# Swapping loop residues in an antibody against ribosomal protein bS6

The target is small ribosomal subunit protein bS6 from *Sediminispirochaeta*.

Target sequence: MRTYELTTIFKMSDEEFSKGKEFVSAELEKAGATIKSQEDKGIREFAYPIKKEKRGRYLYLETELNPAKVIDLERAFLLSDSVLKFLFVKKES

Starting antibody Fv: VH: QVQLQQPGAELVKPGASVKLSCKASGYDFDYHFMHWVKQRPGRGLEWIGRIWPRDGWTKYNEKFKSKATLTVDKPSSTAYMQLSSLTSEDSAVYYCARVLGLLLYRIDYWGQGTTVTVSS VL: QAVVTQESALTTSPGETVTLTCRSSTGAVTTNHYPNWVQEKPDHLFTGLIGGTSNRVPGVPARFSGSLIGNKAALTITGAQTEDEAIYFCALRHNQLVVFGGGTKLTVL

Structure prediction before any mutation:
Amino acid sequence: MRTYELTTIFKMSDEEFSKGKEFVSAELEKAGATIKSQEDKGIREFAYPIKKEKRGRYLYLETELNPAKVIDLERAFLLSDSVLKFLFVKKES
Amino acid sequence: QVQLQQPGAELVKPGASVKLSCKASGYDFDYHFMHWVKQRPGRGLEWIGRIWPRDGWTKYNEKFKSKATLTVDKPSSTAYMQLSSLTSEDSAVYYCARVLGLLLYRIDYWGQGTTVTVSS
Amino acid sequence: QAVVTQESALTTSPGETVTLTCRSSTGAVTTNHYPNWVQEKPDHLFTGLIGGTSNRVPGVPARFSGSLIGNKAALTITGAQTEDEAIYFCALRHNQLVVFGGGTKLTVL
């Protein structure tokens, strides 16, 4: 188990944000992750469009999970229409 | 408004199986875990397991792995639990409950339960 | 197998503050157990009160609060009312598993 910072970006509407959060939560649950904290970073404008969106809603997570599960989570997020973009960063202690 | 509708009662014979239903309304069925809970008279609550409706992923309490099978029908927003090889120990009230994810894992809406009576 | 333990019964009076506790056999209860509190009233009426230690379900009265006290999860009812007479269950998450306590019967006299 390692601690990761996970930034996820969703479409701006409240409906799409709520669905995206529950999707990310379920994938983390299936991977056996523990979510330590979350922060809604709000809406931010992109330097360039992502999937034809000029802005997105950012959710920052701290999560503990097995490093072997990260690639499976990344694949699930890539295939999702609920997640515009994501980034896992291993947190240094 | 979130509602979870369950039949009130099921009378079944020992050795048979029963399939309990939980029809959801008022929220996105596919985007929330559904949990199942057993309550015997004068006893506490036992967690049976949960199902993710989008893909059917399940997690069971080991005690119930050979007893219960969780499924969903997404078009009808209905969760099911099949109980097999019924004995008197399976006579109980069975609830479905919706859980909100992330840091909350909050069990916020419950069905009214189905009373299963196993009798010869 | 984790065992979750609650007081079997507590008695209080209207207007009093009462605290129910929830202990785990595996050690201290932390926010990573995501403590939940659920109320059962007659005719199998279950209502979620609190999850994630302290997060109230919308519509739950503010007199209900959740916290960690010592090594236990706690449900505090500040200014108990007669309609609060019920059975209160806690639930703790141990990894991917959910374990309910035995329930506390609260009597309000």

All structures and binding outcomes here are predictions, with no measurements behind them.

## H:Y31W and H:F33N

H:Y31 rests against the target's K19, and H:F33 against A26 and E29. (H: and L: mark the antibody's heavy and light chains, target residues have no prefix, and each chain is numbered sequentially.)

With both swaps, predicted affinity is far lower. The mutant has no reliable bound structure, so there are no new contacts to explain the drop.

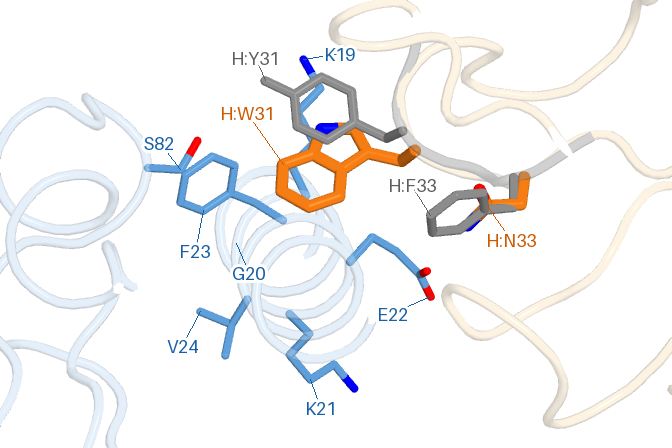
H:Y31W and H:F33N overlaid on the earlier pose near K19, E22 and F23, with old side chains gray, new ones orange and target residues blue. Each close-up shows one of several predicted models, with close polar atoms joined by dashes; the discussion ignores those that don't recur across predictions.

## H:D55I and L:N32H

The template, the best design so far, is still the starting antibody. Its H:D55 forms a salt bridge with K30 while sitting near the like-charged E27, and L:N32 touches T34.

This mutant's predicted affinity is much lower, and its placement is uncertain. Isoleucine cannot keep the salt bridge, which may be part of the cost.

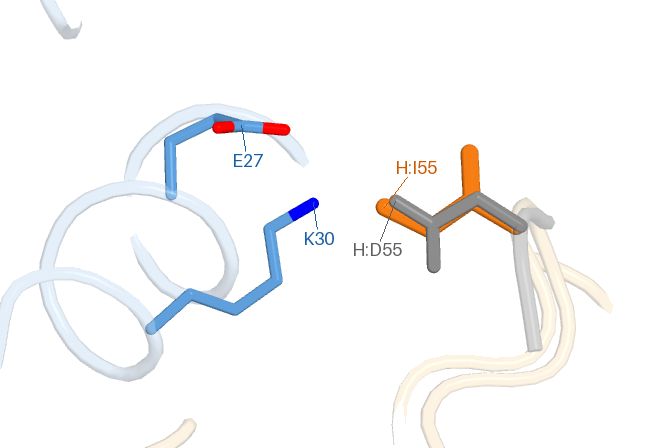
H:D55I overlaid on the template's pose beside E27 and K30.

## H:W52R and L:Q96R

H:W52 lies against A26, while L:Q96 touches G32 and hydrogen-bonds to the backbone of E29.

The arginines leave predicted affinity far lower, with no trustworthy pose. A flexible, charged side chain may be a poor substitute for a flat ring lying on a helix, though either swap could be responsible.

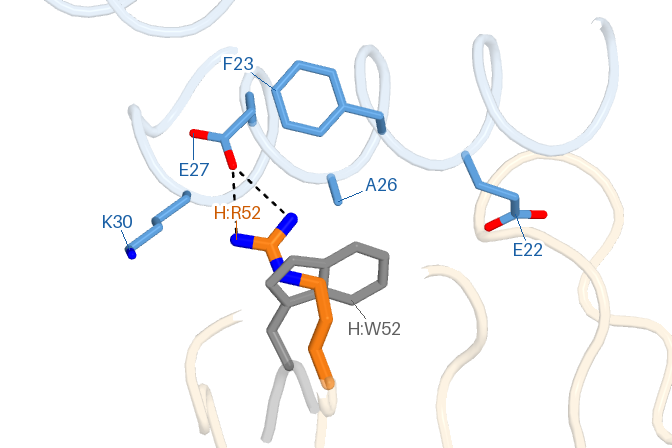
H:W52R with E22, F23, A26, E27 and K30.

## H:Y31D and L:R93Q

These swaps replace the tyrosine on K19 and an arginine that forms a salt bridge with E29.

Predicted affinity is again much lower, and no dependable complex emerges. Losing the bridge while adding negative charge near an acidic helix is a plausible cause.

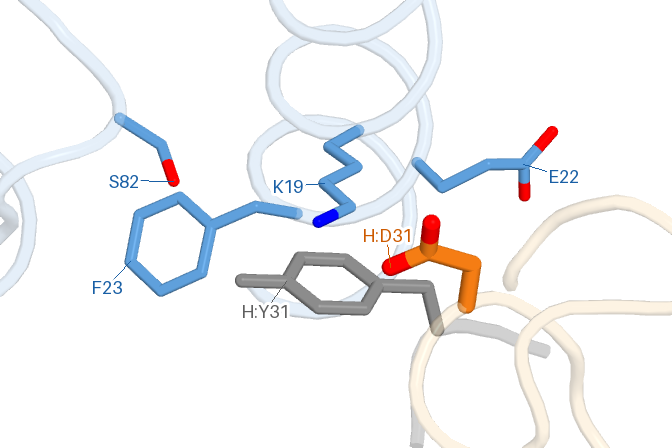
H:Y31D overlaid on the template's pose near K19, E22 and F23.

## H:D55G and H:G101D

H:D55 pairs with K30, and H:G101 makes a backbone hydrogen bond to E22.

The result is far lower predicted affinity, without a clear binding mode. Glycine gives up the K30 pairing, and the new aspartate may be repelled by E22.

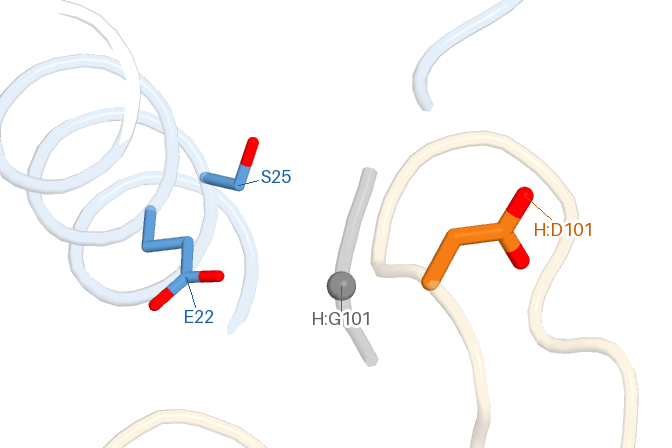
H:G101D beside E22 and S25.

## H:L103Q and L:N32E

H:L103 lies along the target strand from I35 to Q38, just beyond where L:N32 meets T34.

Predicted affinity is about the same, so the template stays. H:Q103 makes no lasting contact, while L:E32 forms a salt bridge with K36 but sits near the acidic E64. Elsewhere, H:W52 picks up E22 and H:W57 picks up E29. The gains and losses may simply cancel.

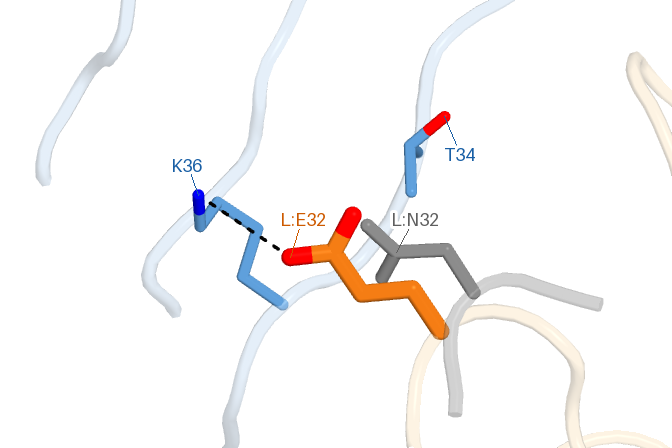
L:N32E with T34 and K36.

## H:Y31W and H:L100F

H:Y31 leans on K19, whereas H:L100 only grazes E22.

Enlarging both gives much lower predicted affinity. H:W31 contacts F23 instead of K19, H:F100 still just brushes E22, and H:L102 loses K21. Leaving K19 may matter, but these modest changes do not readily explain so large a drop.

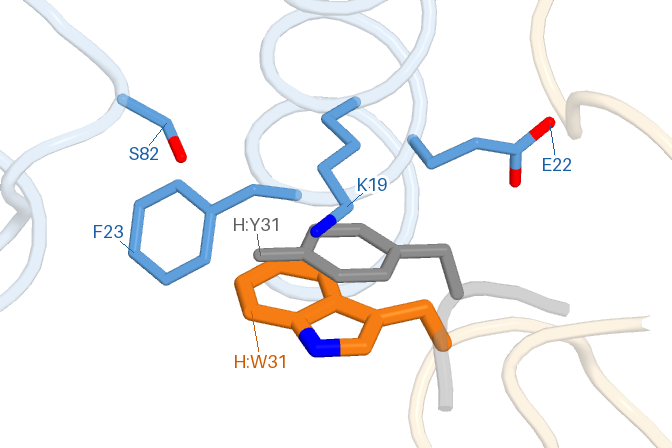
H:Y31W among K19, E22, F23 and S82.

## H:H32L and L:N32R

In the template, H:H32 touches E22 and L:N32 touches T34.

Predicted affinity is higher, and this mutant becomes the template. H:L32 keeps the E22 contact. L:R32 keeps T34 and reaches E64 for a salt bridge, though it also lies against the like-charged K36. H:R54 gains F23, and H:L102 trades K21 for L28 and E29. Arginine's reach could be the benefit, but neither swap is tested alone.

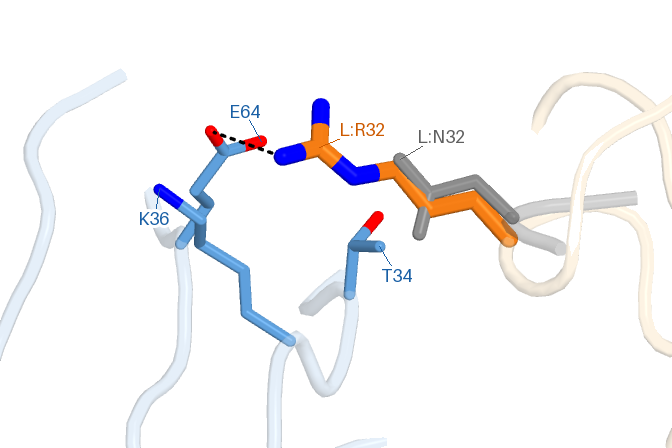
L:N32R with T34, K36 and E64.

## H:R54K and H:L103F

H:R54 touches F23. H:L103 now sits between helix and sheet, against K21, S25, I35, Q38 and L61, with backbone hydrogen bonds to S25 and Q38.

The pair brings higher predicted affinity, and both swaps join the template. H:K54 stays on F23. H:F103 loses the S25 hydrogen bond but keeps leucine's other contacts and adds L59, suggesting that the larger ring fills this partly hydrophobic groove better. The lysine swap may contribute too.

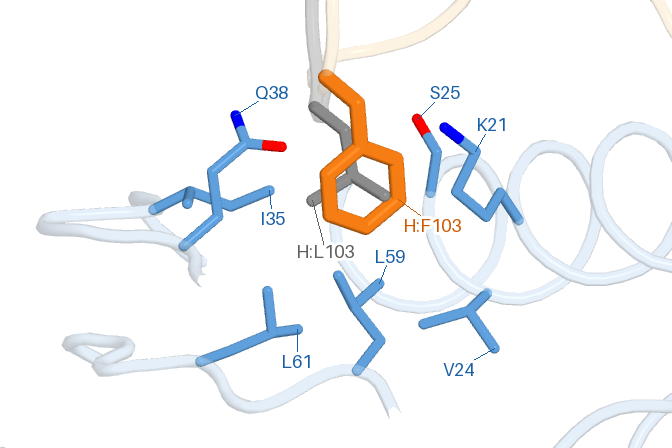
H:L103F among K21, S25, I35, Q38, L59 and L61.

## H:Y31W and H:G101Y

H:Y31 still rests on K19, and H:G101 holds its backbone hydrogen bond to E22.

Compared with the new template, predicted affinity is lower. Tryptophan again exchanges K19 for F23. H:Y101 keeps the hydrogen bond and touches S25 and E29, but neighboring H:L102 loses E29 and I35. The added bulk may be displacing the loop.

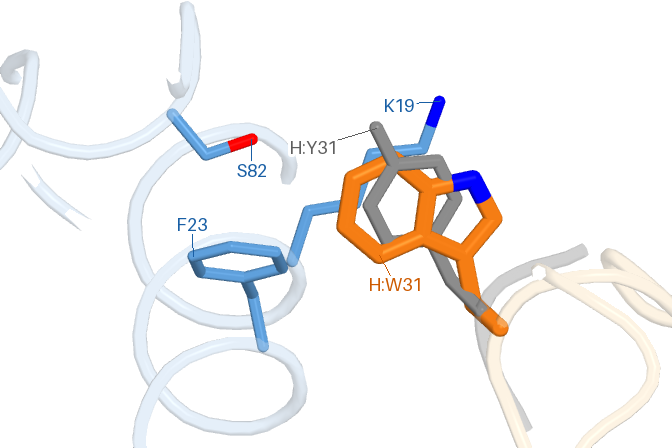
H:Y31W with K19, F23 and S82.

## H:D55E and H:G101Y

Here the acid paired with K30 grows longer, and the glycine bonded to E22 becomes tyrosine.

Predicted affinity comes out lower. H:E55 keeps both the K30 bridge and its closeness to E27. H:Y101 touches E29 but loses the E22 bond, and H:L102 gives up E29, I35 and its hydrogen bond to S25. That pattern points toward the tyrosine as the likelier cause.

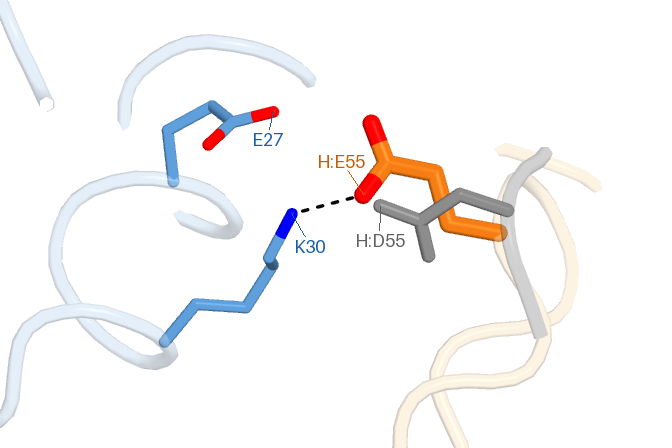
H:D55E beside E27 and K30.

## H:D55E and H:G101L

The same swap at K30's partner now accompanies a leucine in place of the glycine at E22.

This mutant also has lower predicted affinity. H:E55 behaves as before, and H:L101 keeps the backbone bond while touching E22, S25 and A26. Yet H:L102 again loses I35 and its S25 bond. New contacts at one position seem to come at its neighbor's expense.

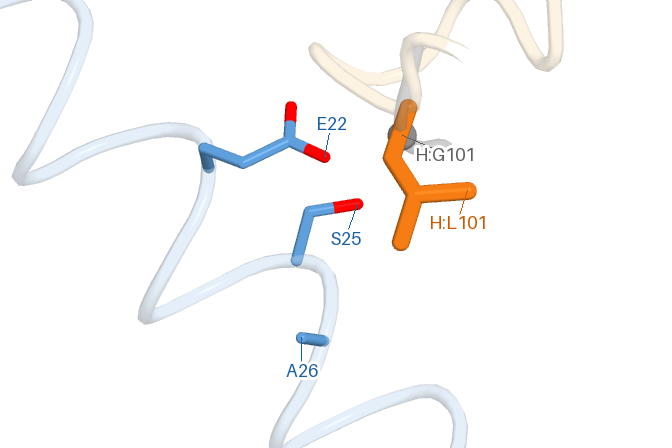
H:G101L with E22, S25 and A26.

## H:R50E and L:Q96I

Both original residues hold E29: H:R50 through a salt bridge, and L:Q96 through a hydrogen bond to its backbone.

Replacing them makes predicted affinity far lower. H:E50 puts a negative charge beside E29, L:I96 has no stable contact, and H:F103 loses its Q38 hydrogen bond. Turning attraction into repulsion at E29 probably accounts for much of the loss.

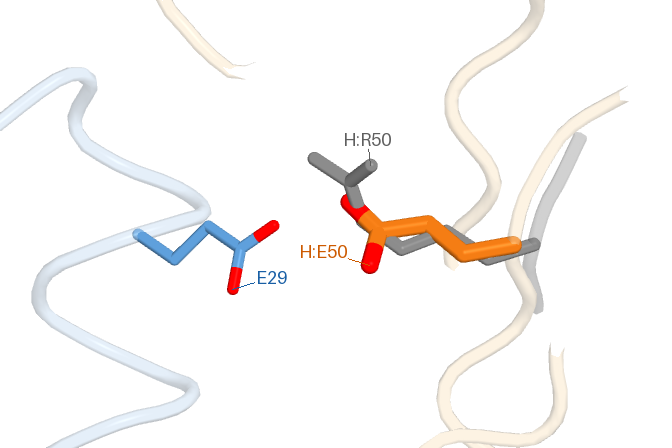
H:R50E beside E29.

## H:R50I and H:G101E

These swaps replace the arginine bridging to E29 and the glycine bonded to E22.

Predicted affinity is much lower, and the antibody shifts on the target. H:I50 makes no consistent contact, H:E101 only skims E22, and H:L102 loses I35 and its S25 bond. The missing salt bridge and an acid near E22 could both contribute.

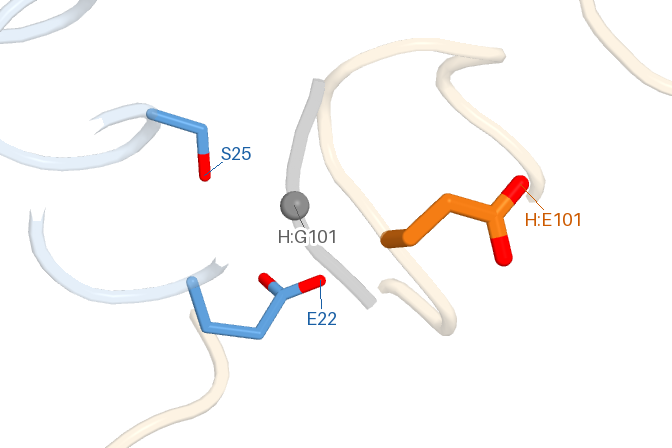
H:G101E near E22 and S25.

## H:L32R and H:L104I

H:L32 lies against E22, while H:L104 has no persistent contact with the target.

Higher predicted affinity follows, and both swaps are kept. H:R32 still touches E22 and adds a hydrogen bond to S18, while H:W52 regains F23. H:I104 stays out of regular contact. Arginine's long stem and polar tip offer the simpler explanation, although isoleucine could help by shaping the loop.

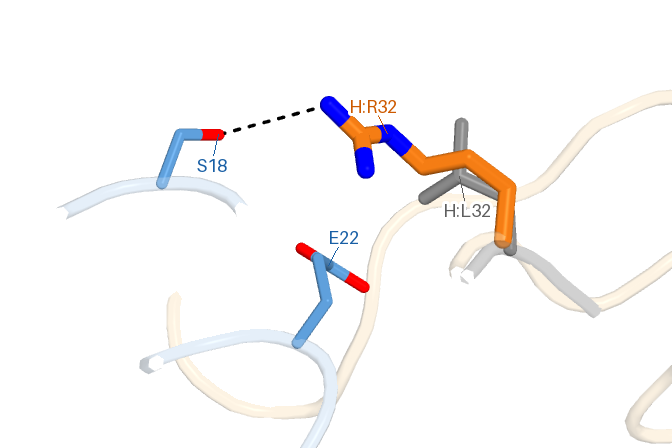
H:L32R with S18 and E22.

## Together: H:H32R, H:R54K, H:L103F, H:L104I and L:N32R

That last mutant is the best overall, with a confidently modelled interface and far higher predicted affinity than the starting antibody.

Final antibody Fv: VH: QVQLQQPGAELVKPGASVKLSCKASGYDFDYRFMHWVKQRPGRGLEWIGRIWPKDGWTKYNEKFKSKATLTVDKPSSTAYMQLSSLTSEDSAVYYCARVLGLFIYRIDYWGQGTTVTVSS VL: QAVVTQESALTTSPGETVTLTCRSSTGAVTTRHYPNWVQEKPDHLFTGLIGGTSNRVPGVPARFSGSLIGNKAALTITGAQTEDEAIYFCALRHNQLVVFGGGTKLTVL

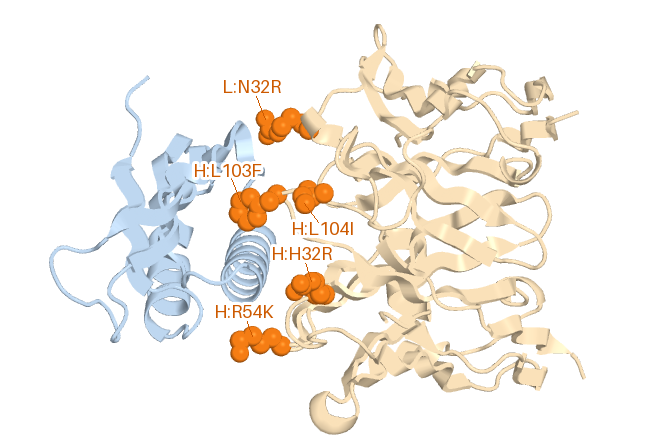
The final complex, with the target pale blue, the antibody pale orange and side chains that differ from the start as orange spheres.

The predictions favor a binder that surrounds E29 with positive and polar partners: arginines at H:50 and L:93, and glutamine at L:96. Aromatic side chains at H:31, H:33, H:52 and H:57 cover the helix from K19 to K30, and an aspartate at H:55 pairs with K30.

In the third heavy-chain loop, they favor glycine at H:101, leucine at H:102 and a large hydrophobic ring at H:103 reaching toward L59 and L61. Arginines at H:32 and L:32 suit the polar edges, where they hydrogen-bond to S18 and T34, respectively, in the final model.

The changes to avoid are bulk or negative charge at H:101, tryptophan at H:31, and the removal of E29's partners. Each accompanies lower predicted affinity whenever it appears, though with swaps always made in pairs, its individual effect remains an inference.